Substitutions in a minibinder against a bacterial DUF4160 domain-containing protein

The target is a DUF4160 domain-containing protein from bacteria: MTTKQLFRNKYRLEVREDDSPPMHAHLVGGSFDVLINLQTLACEGTFPRGLRDEVMAWVTANRNELIKEWKKWHQ

The starting design is an 85-residue minibinder: MSESEKEELIELAKRVYEYPEFRRAFEEFVEYAKSGSDEAGEAYLLLLPIIASILAKDPELRRLYDESGFEKSDIIEMAYKLYGQ

The two are predicted to dock like this:
Amino acid sequence: MTTKQLFRNKYRLEVREDDSPPMHAHLVGGSFDVLINLQTLACEGTFPRGLRDEVMAWVTANRNELIKEWKKWHQ
Amino acid sequence: MSESEKEELIELAKRVYEYPEFRRAFEEFVEYAKSGSDEAGEAYLLLLPIIASILAKDPELRRLYDESGFEKSDIIEMAYKLYGQ
């Protein structure tokens, strides 16, 4: 897995090389694991309180690079 | 999330969706997202200030939003479930 960003020194935005389609990233830390679809930006799982807008703003601003990273691992 | 929290979020999303500026921008975002367009991220990002603007001019909706504990992206996600297919 490749950590693409760290939020609040605790929560990692990751792209995992062994995940199955559809293209997604994970926001993980503590008991949280949120799947973020990189094509649709739909999410599965519960975000840490108060972090969702910050994470989604970052993910959407960097969406094309995250897709590129996902495709690098899932050719 | 509880059923009462889900009902609150549905109400917030419906109220925001009634604003034409949100509806137009949201439909453009959904089209880009479904087509795999590189513009989908930028289109999503524009929804955040549009929601902020709606909340700034609608005090009753702003109160409901502030009391809910939800974030603007929660509203976008619910709008996606209700209107985005």

Every structure and binding outcome described here comes from computational prediction, not from measurement.

1. How does E71->W alter the way the binder recognises the target? Predicted recognition worsens greatly, and the starting design remains the incumbent, the best so far. From a binder loop, E71 hydrogen-bonds to the backbone of target G50, L51, R52 and D53, where a helix begins. A carboxylate suits the exposed backbone NH groups of such a turn. Tryptophan cannot accept those bonds, which may be why the variant has no reliable placement on the target.

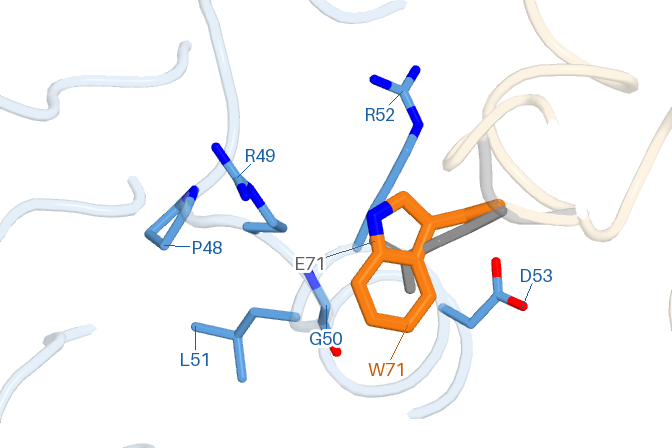
E71->W is overlaid on the earlier design's pose, with the old side chain gray, the new one orange and target residues P48 to D53 blue. Dashes in these pictures mark polar contacts in a single prediction; the text goes by what most predictions agree on, which may be fewer bonds.

2. What does E71->M mean for target engagement? Much weaker engagement is predicted, with no dependable bound arrangement. Methionine is flexible and close to glutamate in length, so it might imitate the packing against target G50 and R52. It lacks the carboxylate, however, suggesting that shape alone is not enough.

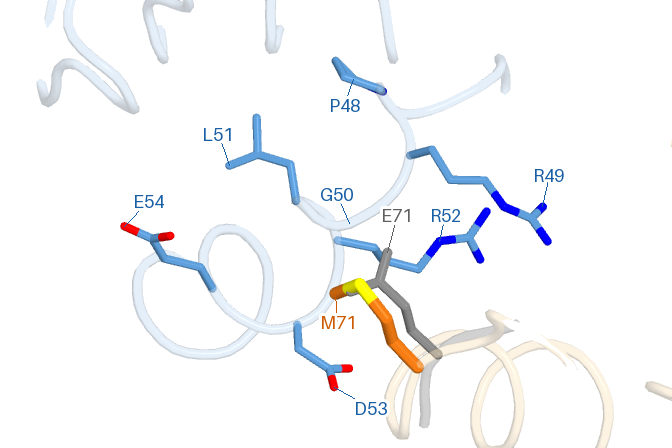
E71->M is shown beside target residues P48 to E54.

3. For S37->A + L48->A + Y80->W, which way does binding move? Predicted binding moves downward. Binder loop residue 37 keeps its backbone hydrogen bond to target R63, while A48 in helix 3 loses leucine's faint contact with target D53 and A57. In helix 5, W80 still rests against target T40 and A42 and adds a hydrogen bond to the T40 backbone. That bond does not rescue the combination, and no single substitution can be blamed.

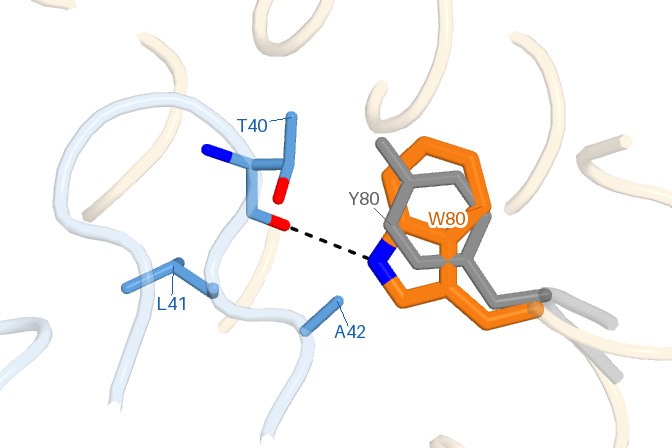
Y80->W is shown with target T40, L41 and A42.

4. How does recognition respond to E77->D? It worsens sharply in the prediction, leaving the binder's position uncertain. E77, in binder helix 5, lies against target A42, hydrogen-bonds to the backbone of C43 and forms a salt bridge with R52. Aspartate keeps the charge but is one carbon shorter, probably too short to serve both polar partners.

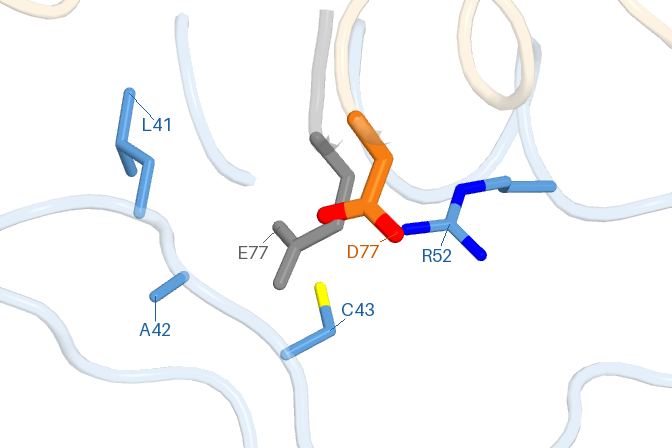
E77->D is shown with target L41, A42, C43 and R52.

5. What consequence does E7->K have for engagement? Stronger engagement is predicted, and K7 is carried forward in the new incumbent. Neither side chain makes lasting contact with the target from this position in binder helix 1. The charge reversal might act through the binder's own fold or its overall charge, but the contacts do not explain the gain.

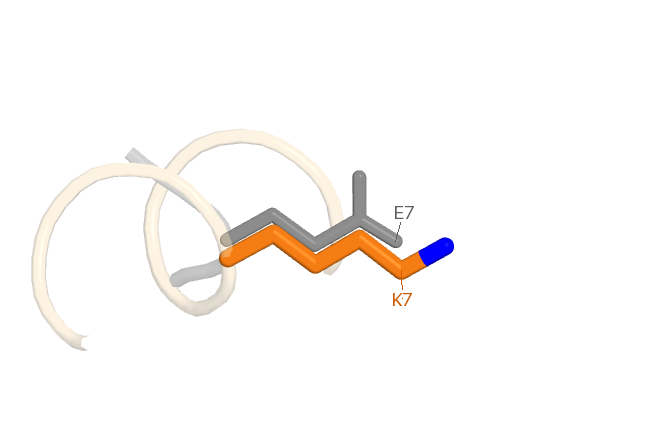
E7->K is shown with no target residue near enough to draw.

6. In which direction does F29->Q + A40->L + L48->I shift binding? Predicted binding falls steeply, and no trustworthy complex emerges. In the incumbent, F29 of helix 2 sits against target L41. In helix 3, A40 grazes target L41 and R63, and L48 grazes target D53 and A57. Glutamine may spoil a hydrophobic contact, leucine may crowd a tight space, or isoleucine may fit the helix less well; this round cannot separate them.

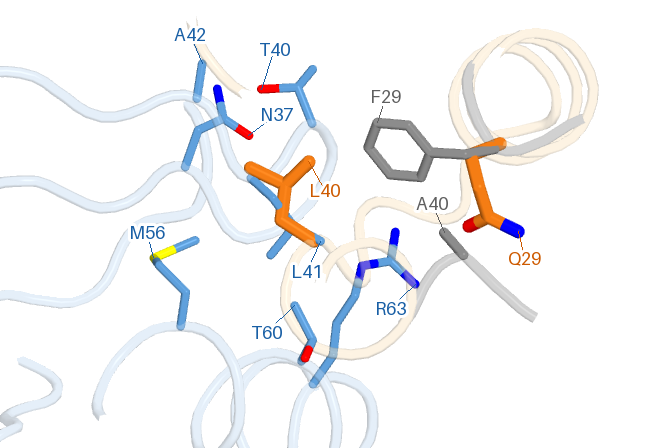
A40->L and F29->Q are overlaid on the earlier design's pose near target residues including L41, M56, T60 and R63.

7. What does S37->G do to recognition of the target? Modelled recognition worsens. This binder loop residue keeps its backbone hydrogen bond to target R63, but binder D38 loses its backbone bond to target N64, and binder S73 its bond to target R52. New packing of binder A33 on target T40 and binder S73 on target D53 does not compensate. Glycine may leave the loop too flexible.

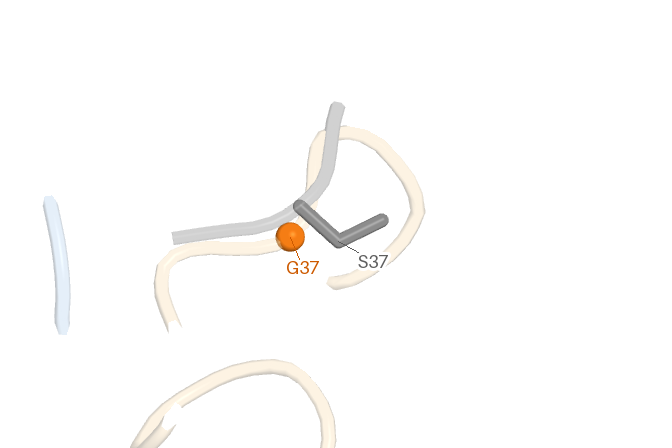
S37->G is shown with no target residue close enough to include.

8. What should we expect of engagement after E77->M? Far weaker engagement is predicted, without a settled placement. Methionine could in principle still lean on target A42, but it cannot replace the salt bridge to target R52 and is a poor partner for the C43 backbone. Together with round 4, this suggests that binder position 77 needs both reach and a carboxylate.

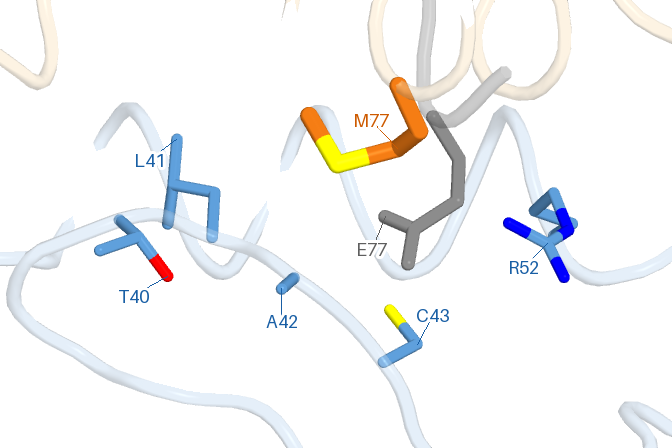
E77->M is shown with target T40 to C43 and R52.

9. Does K72->E move binding up, down or neither? Computed binding goes far down, and the bound arrangement becomes unreliable. K72, in binder helix 5, makes a backbone hydrogen bond and a salt bridge with target D53. Glutamate puts a negative charge beside that aspartate, which already has binder E71 nearby, so repulsion is a plausible cause.

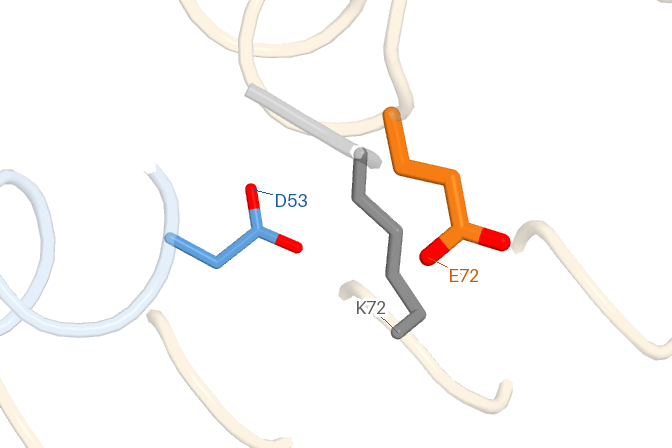
K72->E is shown with target D53.

10. How is recognition affected by E71->D? Predicted recognition is much worse, with no convincing fit to the target. Unlike tryptophan and methionine, aspartate preserves the carboxylate. The likely difficulty is distance: the shorter side chain may not carry it from the binder loop to the backbone of target G50 to D53.

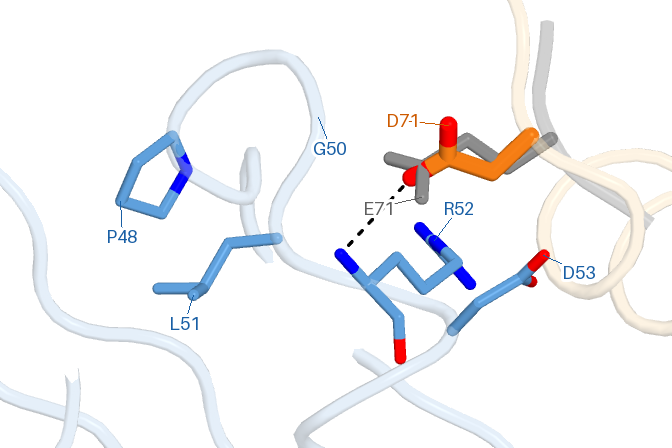
E71->D is shown with target P48 and G50 to D53.

11. What follows for engagement from G36->Y + D38->W + E71->K? Engagement is expected to be much weaker, and the binder cannot be placed with confidence. All three positions lie in binder loops. In the incumbent, G36 brushes target Q39 and R63, D38 packs against and makes a backbone bond with target N64, and E71 caps the target helix. Lysine is ill suited to that cap, though the bulky aromatics may also contribute.

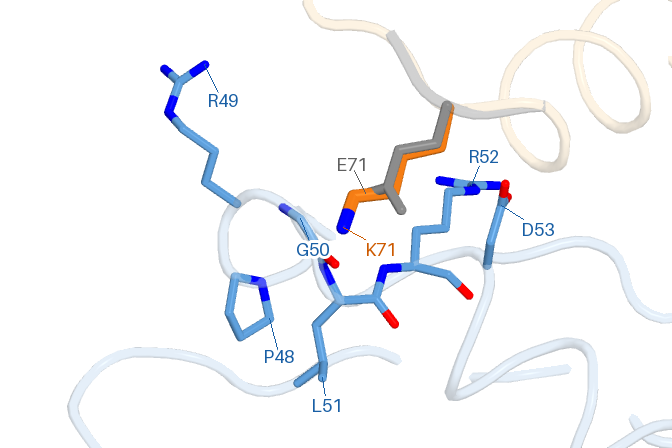
E71->K is overlaid on the earlier design's pose beside target P48 to D53.

12. Which way does binding go with A40->G? It drops a long way in the prediction. Either residue, in binder helix 3, only skims target L41 and R63. Elsewhere, binder A33 loses its backbone bond to target Q39, and binder D38 loses both its backbone bond and packing with target N64. Binder A33, S73 and Y80 gain packing on target T40, D53 and A42 respectively. Glycine forms helices poorly and may unsettle the neighbouring loop.

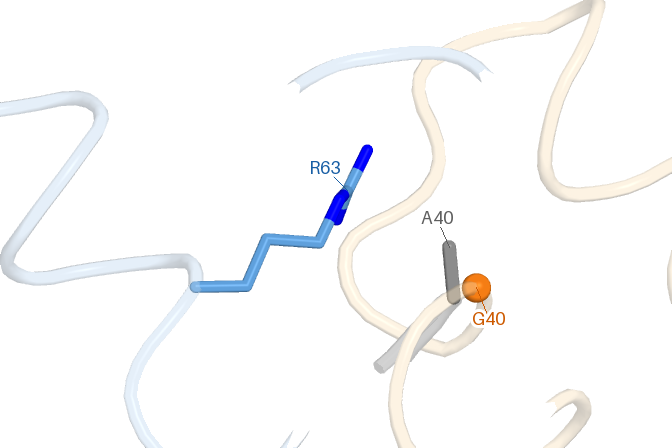
A40->G is shown with target R63.

13. How does L48->M change the way the target is recognised? Predicted recognition improves, and M48 joins K7 in the incumbent. Where leucine in binder helix 3 hardly reaches target D53 and A57, methionine packs against D53, perhaps because its unbranched chain extends further. Binder E71 also gains packing on that aspartate. Binder K72 loses its salt bridge to it, suggesting that round 9 reflects repulsion more than a missing bridge.

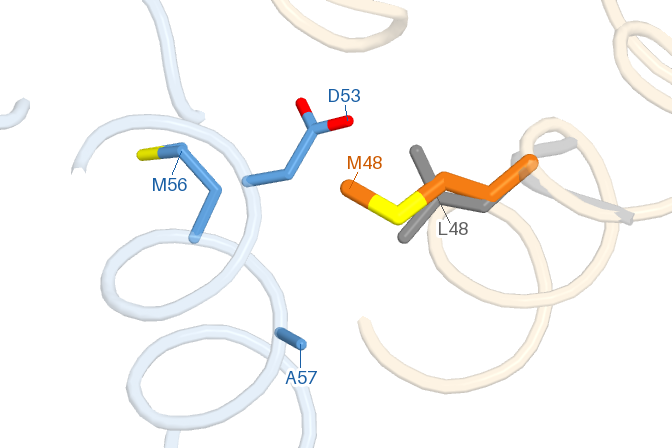
L48->M is shown with target D53, M56 and A57.

14. What becomes of engagement with E31->R? Essentially no change is predicted, so the incumbent stays. Position 31, in binder helix 2, has no persistent target contact with either side chain. This charge reversal resembles that of round 5, so making the binder more positive does not seem sufficient in itself.

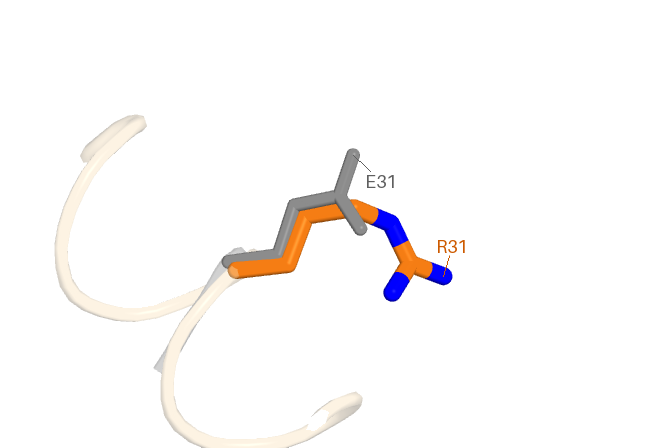
E31->R is shown with no target residue within drawing range.

15. For E71->N, what is the direction of any change in binding? It is steeply downward in the prediction, with no well-defined complex. The incumbent's E71 lies against target G50, R52 and D53 and hydrogen-bonds to the backbone of the latter two. Asparagine can accept hydrogen bonds and removes the like charge near target D53, but it is shorter and neutral. Glutamate's reach and charge apparently outweigh that repulsion.

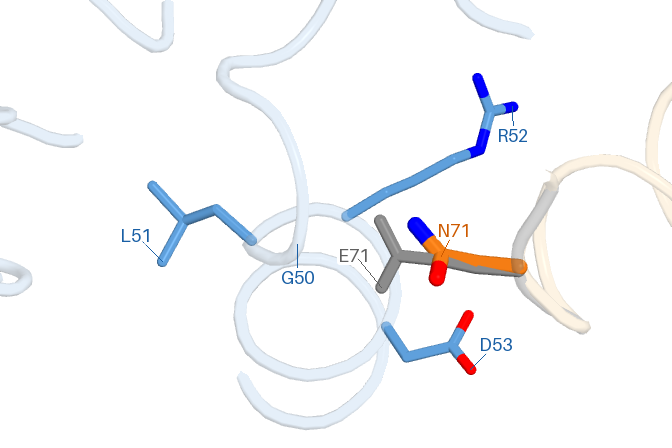
E71->N is overlaid on the earlier design's pose beside target G50 to D53.

16. Does K14->R alter how the binder recognises the target? Modelled recognition is about the same, and the substitution is not kept. One positive side chain replaces another in binder helix 1, and neither holds a contact with the target, so the interface has little reason to respond.

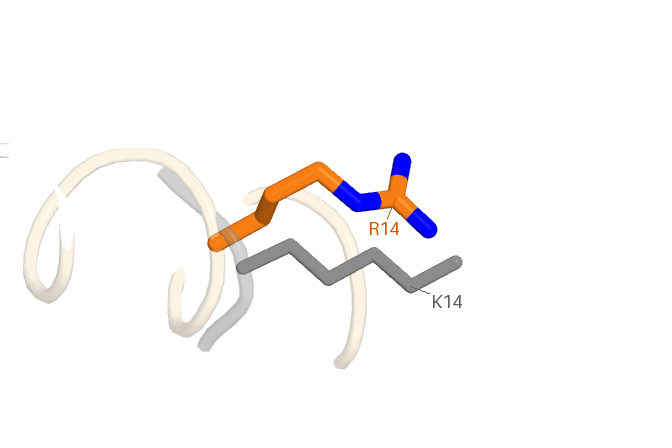
K14->R is shown with no target residue near enough to draw.

17. What is the consequence of L45->Q for engagement? Stronger engagement is predicted, and Q45 enters the incumbent alongside K7 and M48. Leucine in binder helix 3 rests on target A57, T60 and A61. Glutamine keeps the packing on T60 and A61 and hydrogen-bonds to T60 and the A57 backbone, while binder K34 gains a backbone bond to target Q39. This face of the target helix offers polar groups that leucine cannot use, which plausibly explains the gain.

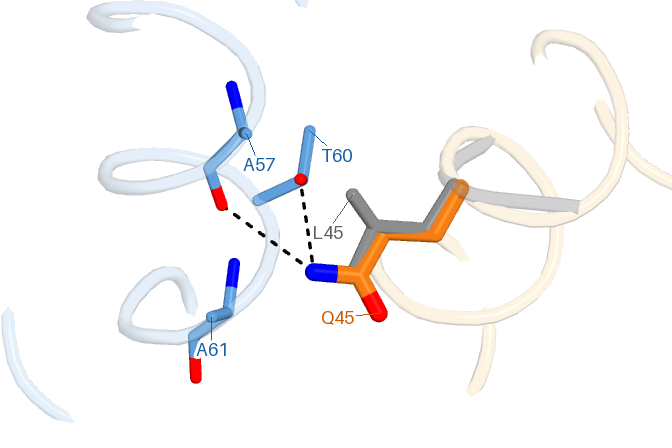
L45->Q is shown with target A57, T60 and A61.

18. With Q45 in the binder, which way does K14->R move binding? No real shift is predicted, and the incumbent keeps its lysine. Binder position 14 still makes no stable contact with the target as either residue, in agreement with round 16.

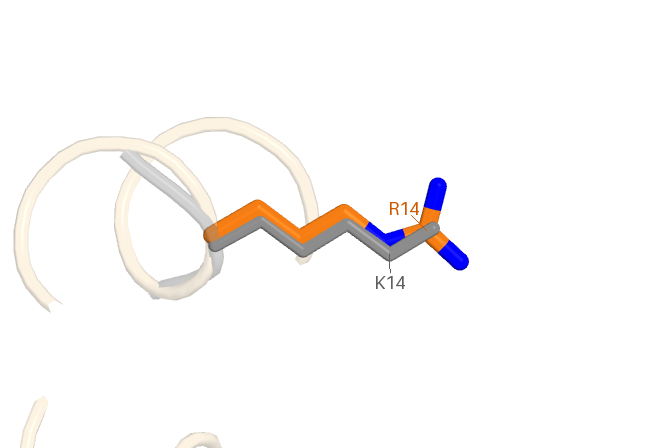
K14->R is shown in close-up, with no target residue close enough to appear.

19. How does F26->V + E31->R + P49->E alter recognition? Predicted recognition improves, and all three substitutions are kept. Binder positions 26 and 31 in helix 2 and 49 in helix 3 lack steady target contacts before and after. Elsewhere, binder K72 regains its salt bridge with target D53, and binder Y80 loses its packing on target T40. Replacing a helical proline or shrinking a phenylalanine might adjust the fold. E31->R alone makes little difference in round 14, but the credit here cannot be assigned.

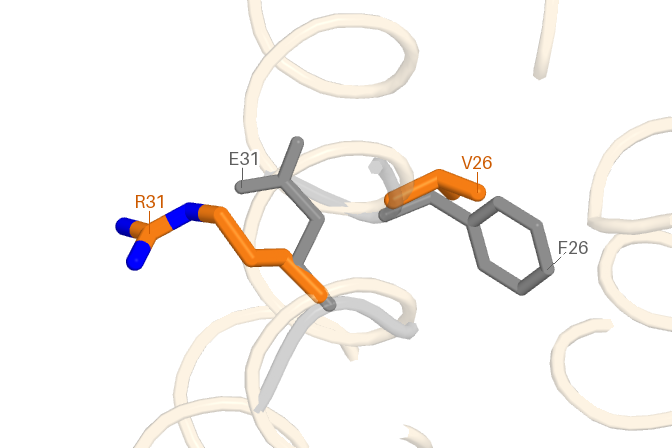
F26->V and E31->R are shown with no target residue near enough to draw.

The best design overall is the incumbent from round 19, which carries E7->K + F26->V + E31->R + L45->Q + L48->M + P49->E. It is predicted to bind far better than the starting design, and its interface is modelled with confidence.

Its sequence is: MSESEKKELIELAKRVYEYPEFRRAVEEFVRYAKSGSDEAGEAYQLLMEIIASILAKDPELRRLYDESGFEKSDIIEMAYKLYGQ

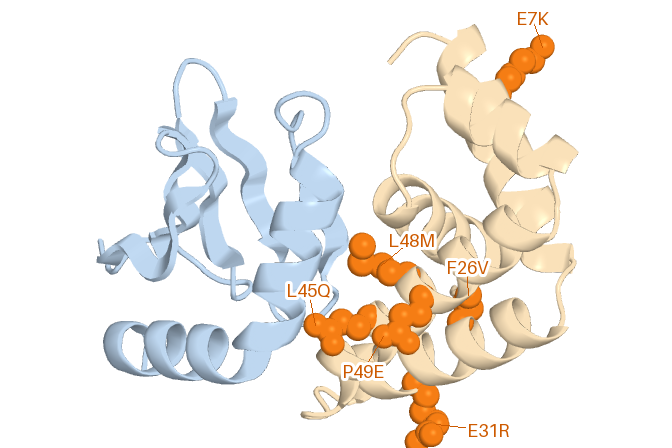
The whole final complex is shown with the target pale blue, the binder pale orange and the side chains that differ from the start as orange spheres.

What, then, does this target want from a binder? The predictions favor glutamate at binder positions 71 and 77. E71 meets the backbone at the start of the target helix, around G50 to D53, while E77 links the target's C43 backbone and R52. Every replacement tried at either position fares far worse, even aspartate, so length appears to matter along with charge. Between them, binder K72 pairs with target D53, binder S73 hydrogen-bonds to target R52 and D53, and binder D74 pairs with target R52. An acidic side chain at binder position 72 is best avoided.

Along the target helix, the predictions favor a flexible methionine at binder position 48, against target D53, and a hydrogen-bonding glutamine at 45, facing target A57 and T60. Aromatic binder residues supply packing, F29 on target L41 and Y44 on target L41, M56 and T60, although neither is tested alone.

At the other edge, binder A33, K34, S37 and D38 make backbone hydrogen bonds with target Q39, R63 and N64. The predictions disfavor glycine at binder positions 37 and 40, probably because this region needs to hold its shape. Substitutions away from the interface can also improve predicted binding, but their own contacts give little guidance on which ones will.